# Shaping a minibinder for a bacterial target

The target was a bacterial phosphomevalonate dehydratase small subunit-like domain-containing protein, possibly just one domain of it.

Target sequence: MITIQGKSFIQGSANGIALATSEPLSFWGGYDWKTGEIIDRRHPLSGMIAKDKILVIPFTRGSSTTTAVLLEAIRAKTAPKAIITTSTDFFFALASVVADELYKMPIPLIAVNKNEFEKIKTDDEVEIDEKGMITVTLKT

Starting minibinder: EPYDFDDEFAAVLADLIEAAPALLSGEEIRELIEYLLRLLGLEPTPENFEAIARVAGYPDGEPPVYSGNATEEDFERFLRALRRFVRLVRQ

In silico complex, binder last:
Amino acid sequence: MITIQGKSFIQGSANGIALATSEPLSFWGGYDWKTGEIIDRRHPLSGMIAKDKILVIPFTRGSSTTTAVLLEAIRAKTAPKAIITTSTDFFFALASVVADELYKMPIPLIAVNKNEFEKIKTDDEVEIDEKGMITVTLKT
Amino acid sequence: EPYDFDDEFAAVLADLIEAAPALLSGEEIRELIEYLLRLLGLEPTPENFEAIARVAGYPDGEPPVYSGNATEEDFERFLRALRRFVRLVRQ
Repeated sequence: MITIQGKSFIQGSANGIALATSEPLSFWGGYDWKTGEIIDRRHPLSGMIAKDKILVIPFTRGSSTTTAVLLEAIRAKTAPKAIITTSTDFFFALASVVADELYKMPIPLIAVNKNEFEKIKTDDEVEIDEKGMITVTLKT
Repeated sequence: EPYDFDDEFAAVLADLIEAAPALLSGEEIRELIEYLLRLLGLEPTPENFEAIARVAGYPDGEPPVYSGNATEEDFERFLRALRRFVRLVRQ
């Protein structure tokens, strides 16, 4: 069991199974908002379902199109439960704020430093608290 | 039909765009304005884009200088202004 102190830029608690990679993801064209599937065929997570998972990616390759896709996924209930990044991401935050205000469906967003980011692996059990403390239980 | 911004919307838009250059490039601010139009139910026409930019004090075609020195406080200020804007749209 590992504990990591992150910096919540959108506060919230969540727990779920991690989908983790060091490769950035473009949500436009790479995330199917209808299903929560990662559909960028060149991405390491291609074919995996991020719905209800803790998505662990360093940042997005995108801008307002990332906001639009994430917001549609939130509305469709196919979005990740939370997203862990290595930097604060404005366009993720924009989607979460809009979702919170319009639908009461915010998504917690946490930034961690690169060393701590690399400790979280796909299939790890992740718990995020309101203060940005991340508890990782390794799966074998 | 051009959207007619009342004084409360204009004030919130000005706050939002004033906070944006600490965080966003001029291109990203343009994309933000396009997204704000969609929240208002407005088409992203040149006329509607210019209307928001003018109210917000951001001249069309002249992106603000990206500072690169965004602080945590800058980010929090931006999020507060964004929440105010979305709440006004919801009314």

Every structure and binding outcome here was predicted by a computer model, and none was measured.

## Polar contacts on helices 4 and 2

Round 1 paired R83K with R90H on binder helix 4. Arg83 lay against the target's Val97 and formed salt bridges with its Asp100 and Glu101. Arg90 hydrogen-bonded to the target's Glu101 backbone and touched its Leu102, close to its positively charged Lys104. On the prediction, I'd call the pair a loser for binding. The model could not place the variant reliably, and neither mutation could be blamed alone. The starting sequence remained the working design.

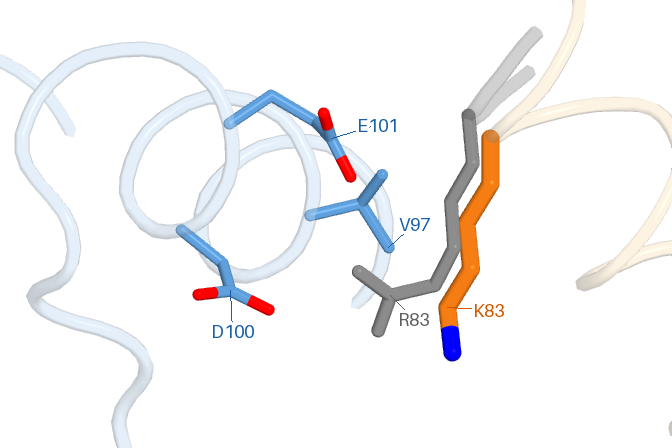
R83K beside target Val97, Asp100 and Glu101, with the old side chain in gray, the new one in orange and target residues in blue. These views use one predicted model apiece and draw its polar contacts as dashes; the text counts only contacts that most of the models share.

Round 2 tried E31Q on helix 2, where Glu31 hydrogen-bonded to target Ser63 and the backbone of target Ser64. The model expected binding to hold. Gln31 kept the same bonds, suggesting that a neutral amide could stand in for the charged group. It was not carried forward.

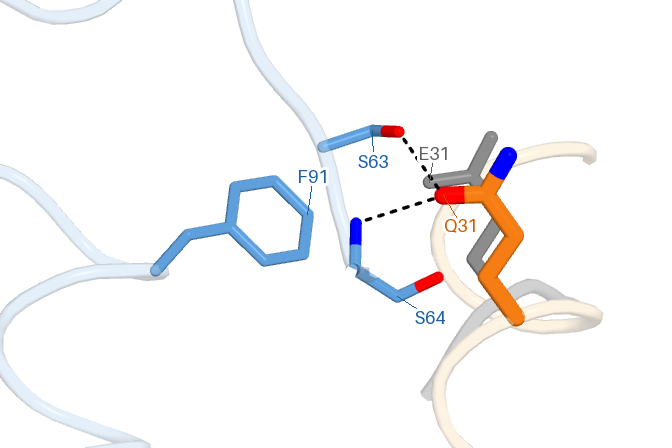
E31Q with target Ser63, Ser64 and Phe91.

Round 3 combined E31F, at that same serine-binding position, with F78K on helix 4, where Phe78 rested against target Phe90. Engineered into the working design, the mutations loosened predicted binding and were dropped. No dependable complex emerged. Phenylalanine cannot replace glutamate's hydrogen bonds, and lysine puts a charge into a nonpolar contact, so either could have been responsible.

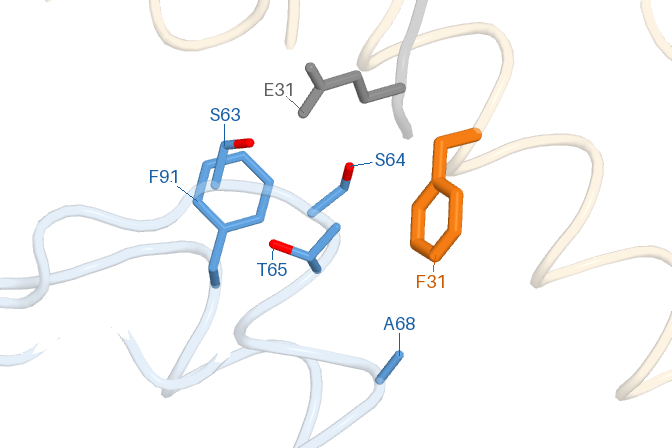
E31F among target Ser63, Ser64, Thr65, Ala68 and Phe91.

## The hydrophobic face from target Phe90 to Val98

Round 4 made L39M on helix 2, where Leu39 touched target Val98. I'd call it neutral for predicted binding. Met39 found no lasting partner, and binder Glu72 lost its salt bridge to target Lys7, while binder Arg90 no longer sat near target Lys104. The Val98 contact seemed dispensable, but the working design kept leucine.

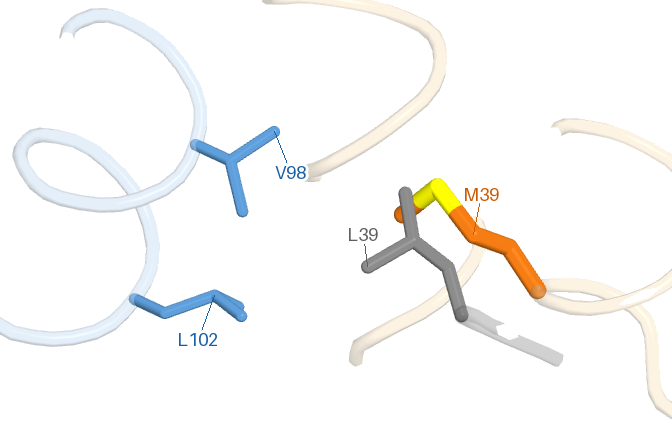
L39M near target Val98 and Leu102.

Round 5 introduced L79F on helix 4. Leu79 only grazed the target's Phe9, Ile10, Ala93 and Val97. For this mutation, the model expected binding to rise. Phe79 settled against target Phe90, Ala93, Leu94 and Val97, probably filling a hydrophobic space that leucine left partly empty. Binder Leu23 also gained contact with target Phe90, although binder Glu72 lost its salt bridge. L79F joined the working design.

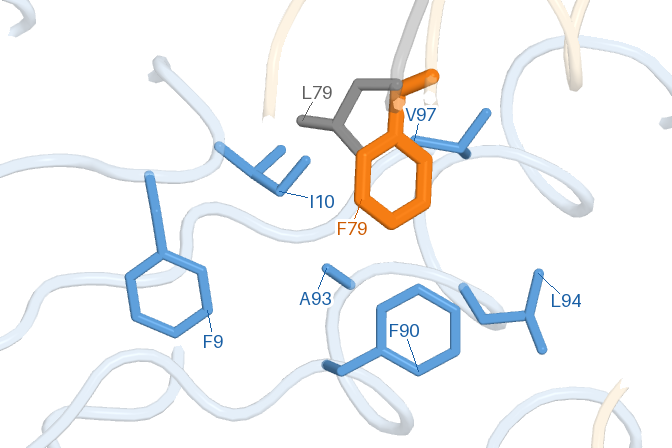
L79F with target Phe9, Ile10, Phe90, Ala93, Leu94 and Val97.

Round 6 made the same substitution on helix 2, L32F. At this stage Leu32 just brushed target Phe90 and Leu94. Built into the working design, the mutation weakened predicted binding and was rejected. Phe32 made fuller contact with both residues, so the contacts alone did not explain the result. Perhaps the ring crowded a patch that binder Phe79 already occupied.

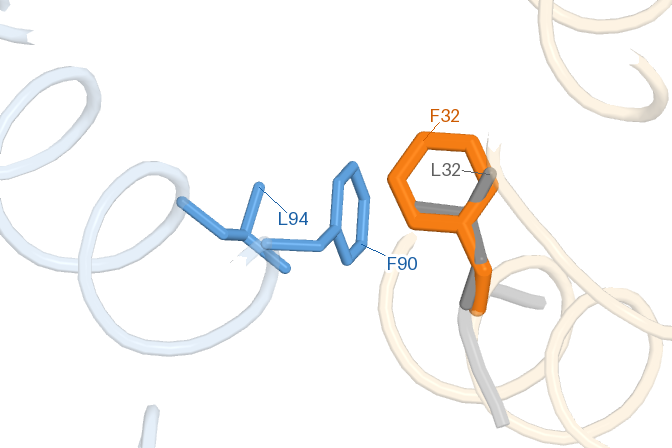
L32F beside target Phe90 and Leu94.

Round 7 brought together L16A and L24F. Leu16, on helix 1, had no stable contact with the target, while Leu24, in a loop, leaned on target Phe90. I'd call this pair a heavy loser for predicted binding. The model found no convincing arrangement for the complex, and both leucines stayed. Alanine may have undermined the binder's own fold, or the larger ring may not have fitted; the two effects could not be separated.

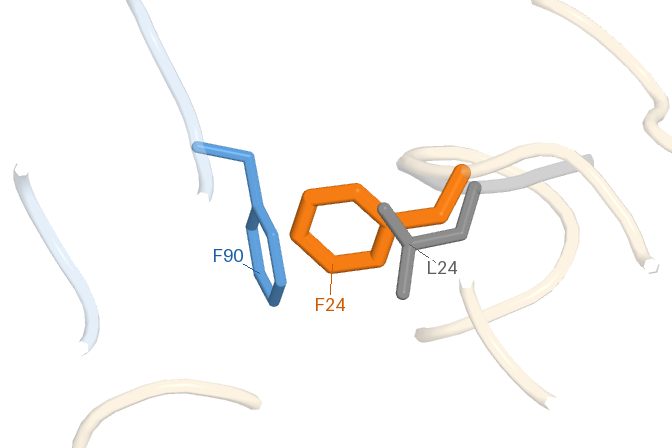
L24F near target Phe90, with the variant superimposed on the earlier design's pose.

## The end of helix 4 and the face of helix 2

Round 8 tested R90I alone, replacing the arginine that bonded to the target's Glu101 backbone and touched its Leu102. The model expected binding to fall sharply. Ile90 scarcely reached either residue, and binder Tyr35 lost contact with target Leu94, though binder Glu72 regained its salt bridge. A short, branched side chain probably lacked the reach this position needed. Arginine stayed, despite its like-charged neighbour, target Lys104.

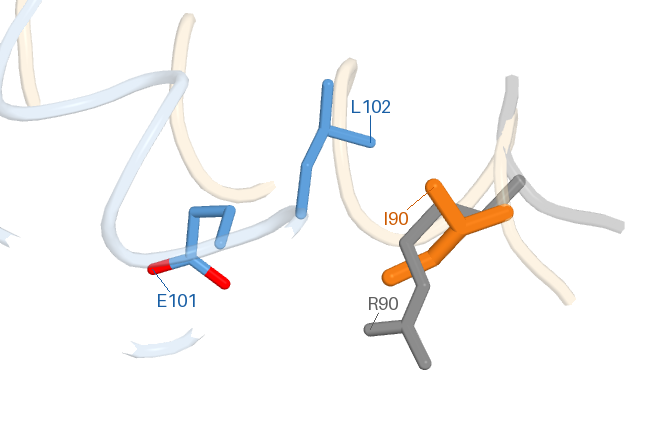
R90I with target Glu101 and Leu102.

Round 9 made Y35V on helix 2, where Tyr35 lay across target Thr67, Leu94 and Val98. Engineered into the working design, the mutation tightened predicted binding and was kept. Val35 touched target Ser64, Thr67 and Leu94, and binder Leu32 now sat firmly against target Phe90 and Leu94. The smaller side chain may have let the helix settle closer, improving a neighbour's fit.

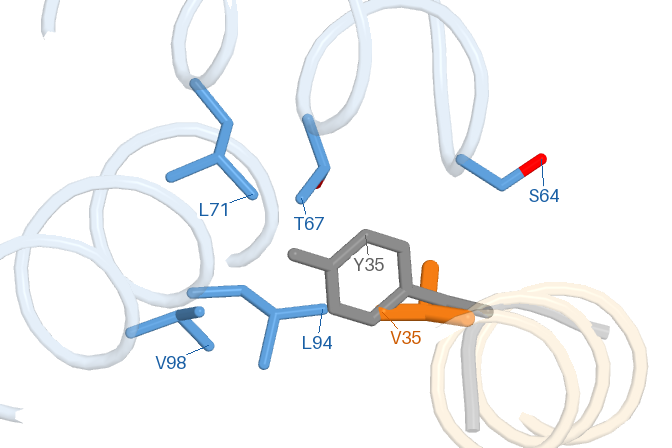
Y35V among target Ser64, Thr67, Leu71, Leu94 and Val98.

Round 10 paired R38Q with R90M. Arg38, on helix 2, skimmed target Ser64 and Ala68, while Arg90 held target Glu101 through a backbone hydrogen bond and a salt bridge. I'd call the pair neutral for modelled binding, and it was not adopted. Gln38 grazed target Ala68, and Met90 traded the polar bonds for contact with target Leu102. Methionine's long, flexible chain may have supplied the reach that isoleucine lacked, though R38Q could have masked a cost.

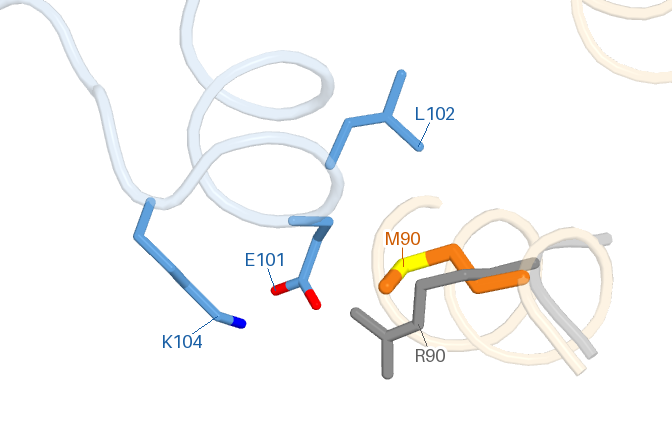
R90M beside target Glu101, Leu102 and Lys104.

Round 11 tried E31L. Glu31 was now hydrogen-bonded to target Ser63 and Ser64 and nestled against target Phe91. The model expected binding to drop steeply, so glutamate stayed. Leu31 touched only target Ser64, and binder Leu32 lost its contact with target Phe90. Since glutamine had been tolerated here, the likely requirement was hydrogen bonding to the serines, with or without a charge.

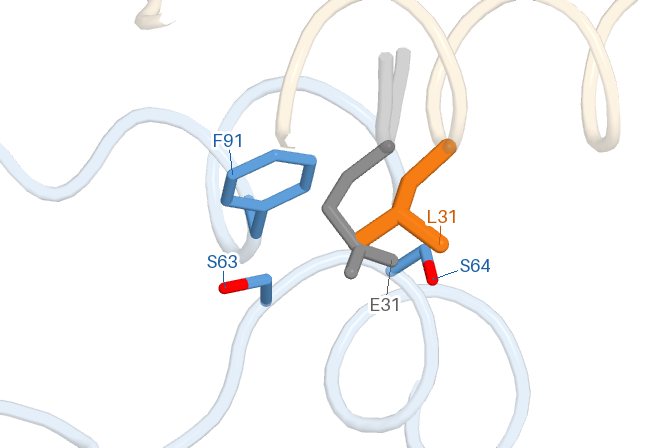
E31L with target Ser63, Ser64 and Phe91.

Round 12 combined E1S and E34K. Glu1, at the binder's N-terminus, had no regular target partner, and Glu34, on helix 2, only brushed target Ser64. Added to the working design, the mutations strengthened predicted binding, and both were carried forward. The contacts offered no explanation, as Ser1 remained unengaged and Lys34 still only brushed that serine. Making an acidic binder less negative may have helped, but neither mutation could be credited alone.

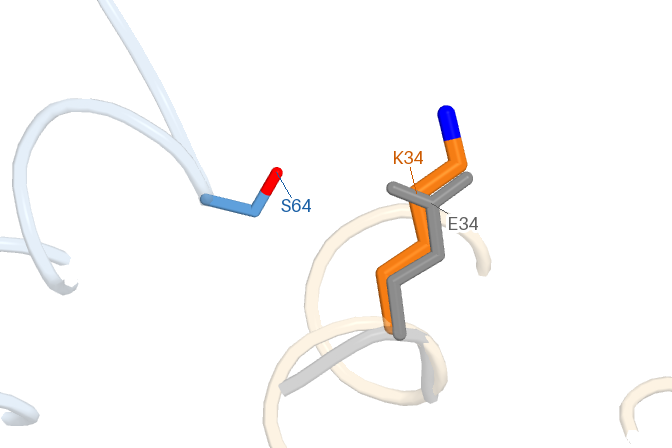
E34K near target Ser64.

Round 13 joined L32K to R90T. Leu32 sat against target Phe90 and Leu94, and Arg90 engaged the target's Glu101 backbone and Leu102. I'd call the combination a big loser for predicted binding. It gave no trustworthy bound structure and was discarded. Burying lysine's charge in a hydrophobic patch is usually costly, and threonine is short and branched like isoleucine, so both were plausible causes.

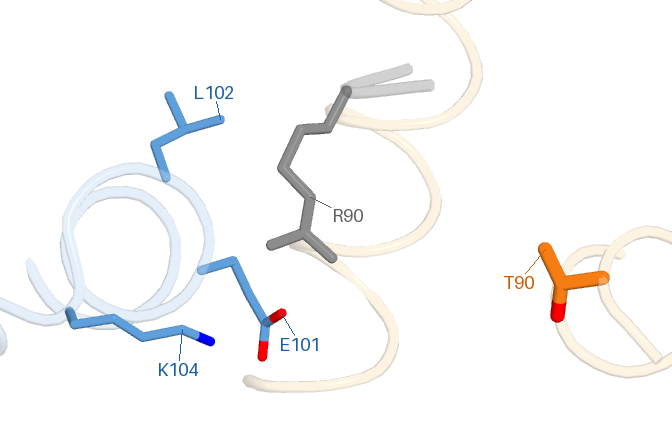
R90T near target Glu101, Leu102 and Lys104, with the variant superimposed on the earlier design's pose.

## The binder's acidic side chains

Round 14 made D15E on helix 1, where Asp15 had no persistent contact with the target. The model expected binding to stay level. Glu15 made no lasting contact either, as one might expect when the same charge is merely extended outside the interface. The working design kept aspartate.

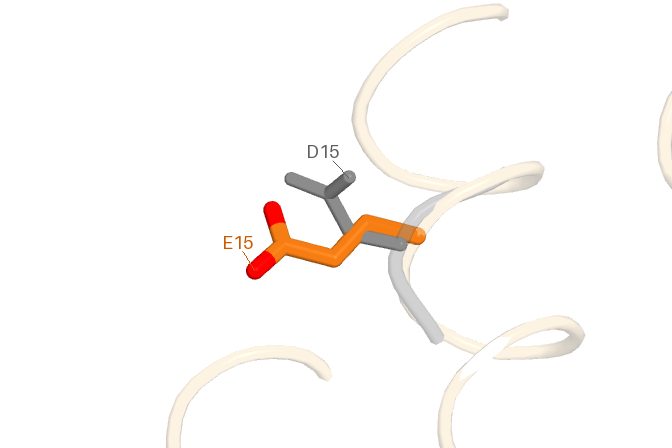
D15E, with no target residue close enough to draw.

Round 15 tried E28D on helix 2, where Glu28 rested against target Phe91. Engineered into the working design, the mutation preserved predicted binding but was not retained. Asp28 still reached that ring, so the shorter chain seemed sufficient. Binder Glu72 lost its salt bridge without an evident penalty.

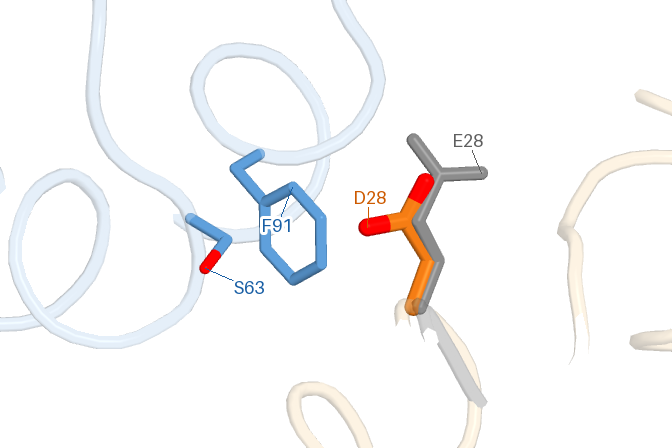
E28D with target Ser63 and Phe91.

Round 16 introduced E72S on helix 4, replacing the glutamate that formed that salt bridge with target Lys7. I'd call it neutral for computed binding. Ser72 had no steady partner on the target. The bridge had come and gone in earlier rounds and probably contributed little. The working design was left unchanged.

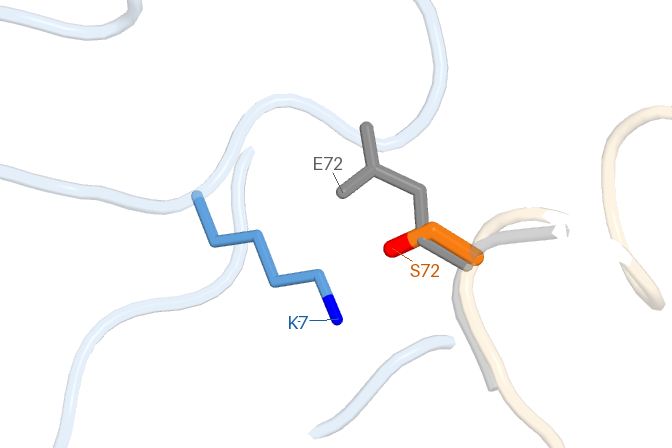
E72S beside target Lys7.

## The middle of helix 4

Round 17 made F79V, at the ring that lay against target Phe90, Ala93, Leu94 and Val97. The model expected binding to fall, and phenylalanine stayed. Val79 reached only target Val97. With both leucine and valine predicted to bind less well, this site appeared to reward a side chain large enough to span the patch.

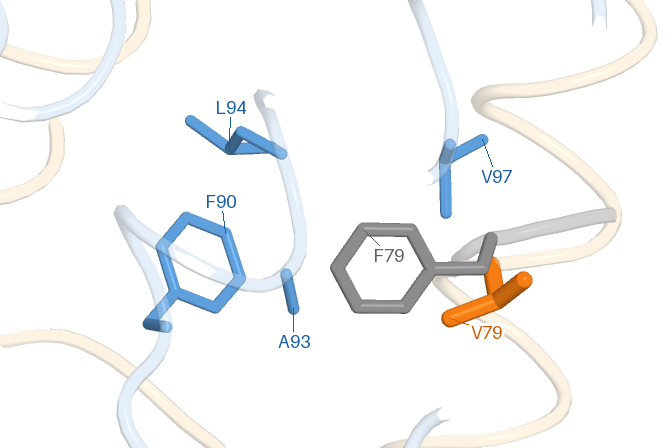
F79V among target Phe90, Ala93, Leu94 and Val97.

## The whole interface

The best design carried E1S, E34K, Y35V and L79F. It was predicted to bind far better than the starting minibinder, with a confidently modelled interface.

Final sequence: SPYDFDDEFAAVLADLIEAAPALLSGEEIRELIKVLLRLLGLEPTPENFEAIARVAGYPDGEPPVYSGNATEEDFERFFRALRRFVRLVRQ

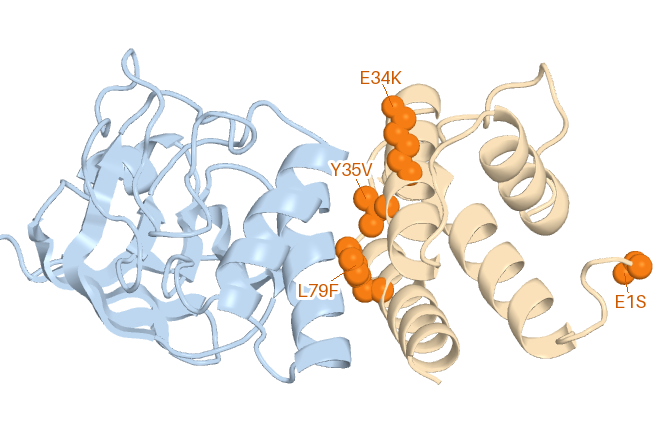
The final complex, with the target in pale blue, the binder in pale orange and the side chains that differ from the start as orange spheres.

The predictions favored a binder that covered the target's hydrophobic Phe90, Ala93, Leu94 and Val97 with well-sized nonpolar side chains. That meant a large aromatic at binder position 79, leucine at 32 and a compact valine at 35, with binder Leu23, Leu24, Phe75, Phe78 and Leu82 completing the surface.

Around that patch, they favored a hydrogen-bonding glutamate or glutamine at binder position 31, facing target Ser63 and Ser64. Position 90 suited a long side chain, arginine or possibly methionine, that could reach target Leu102. Binder Arg83 and Arg87 met the acidic patch at target Asp100 and Glu101, though neither was tested alone. Modest changes at binder positions 15, 28 and 39 made little difference, as did removing the salt bridge at 72.

The single mutations to avoid, by these predictions, were leucine at 31, a bulky ring at 32, a smaller side chain at 79 and a short, branched one at 90. Lysine in the hydrophobic contacts at 32 or 78 also looked risky, although each was tried only alongside another mutation.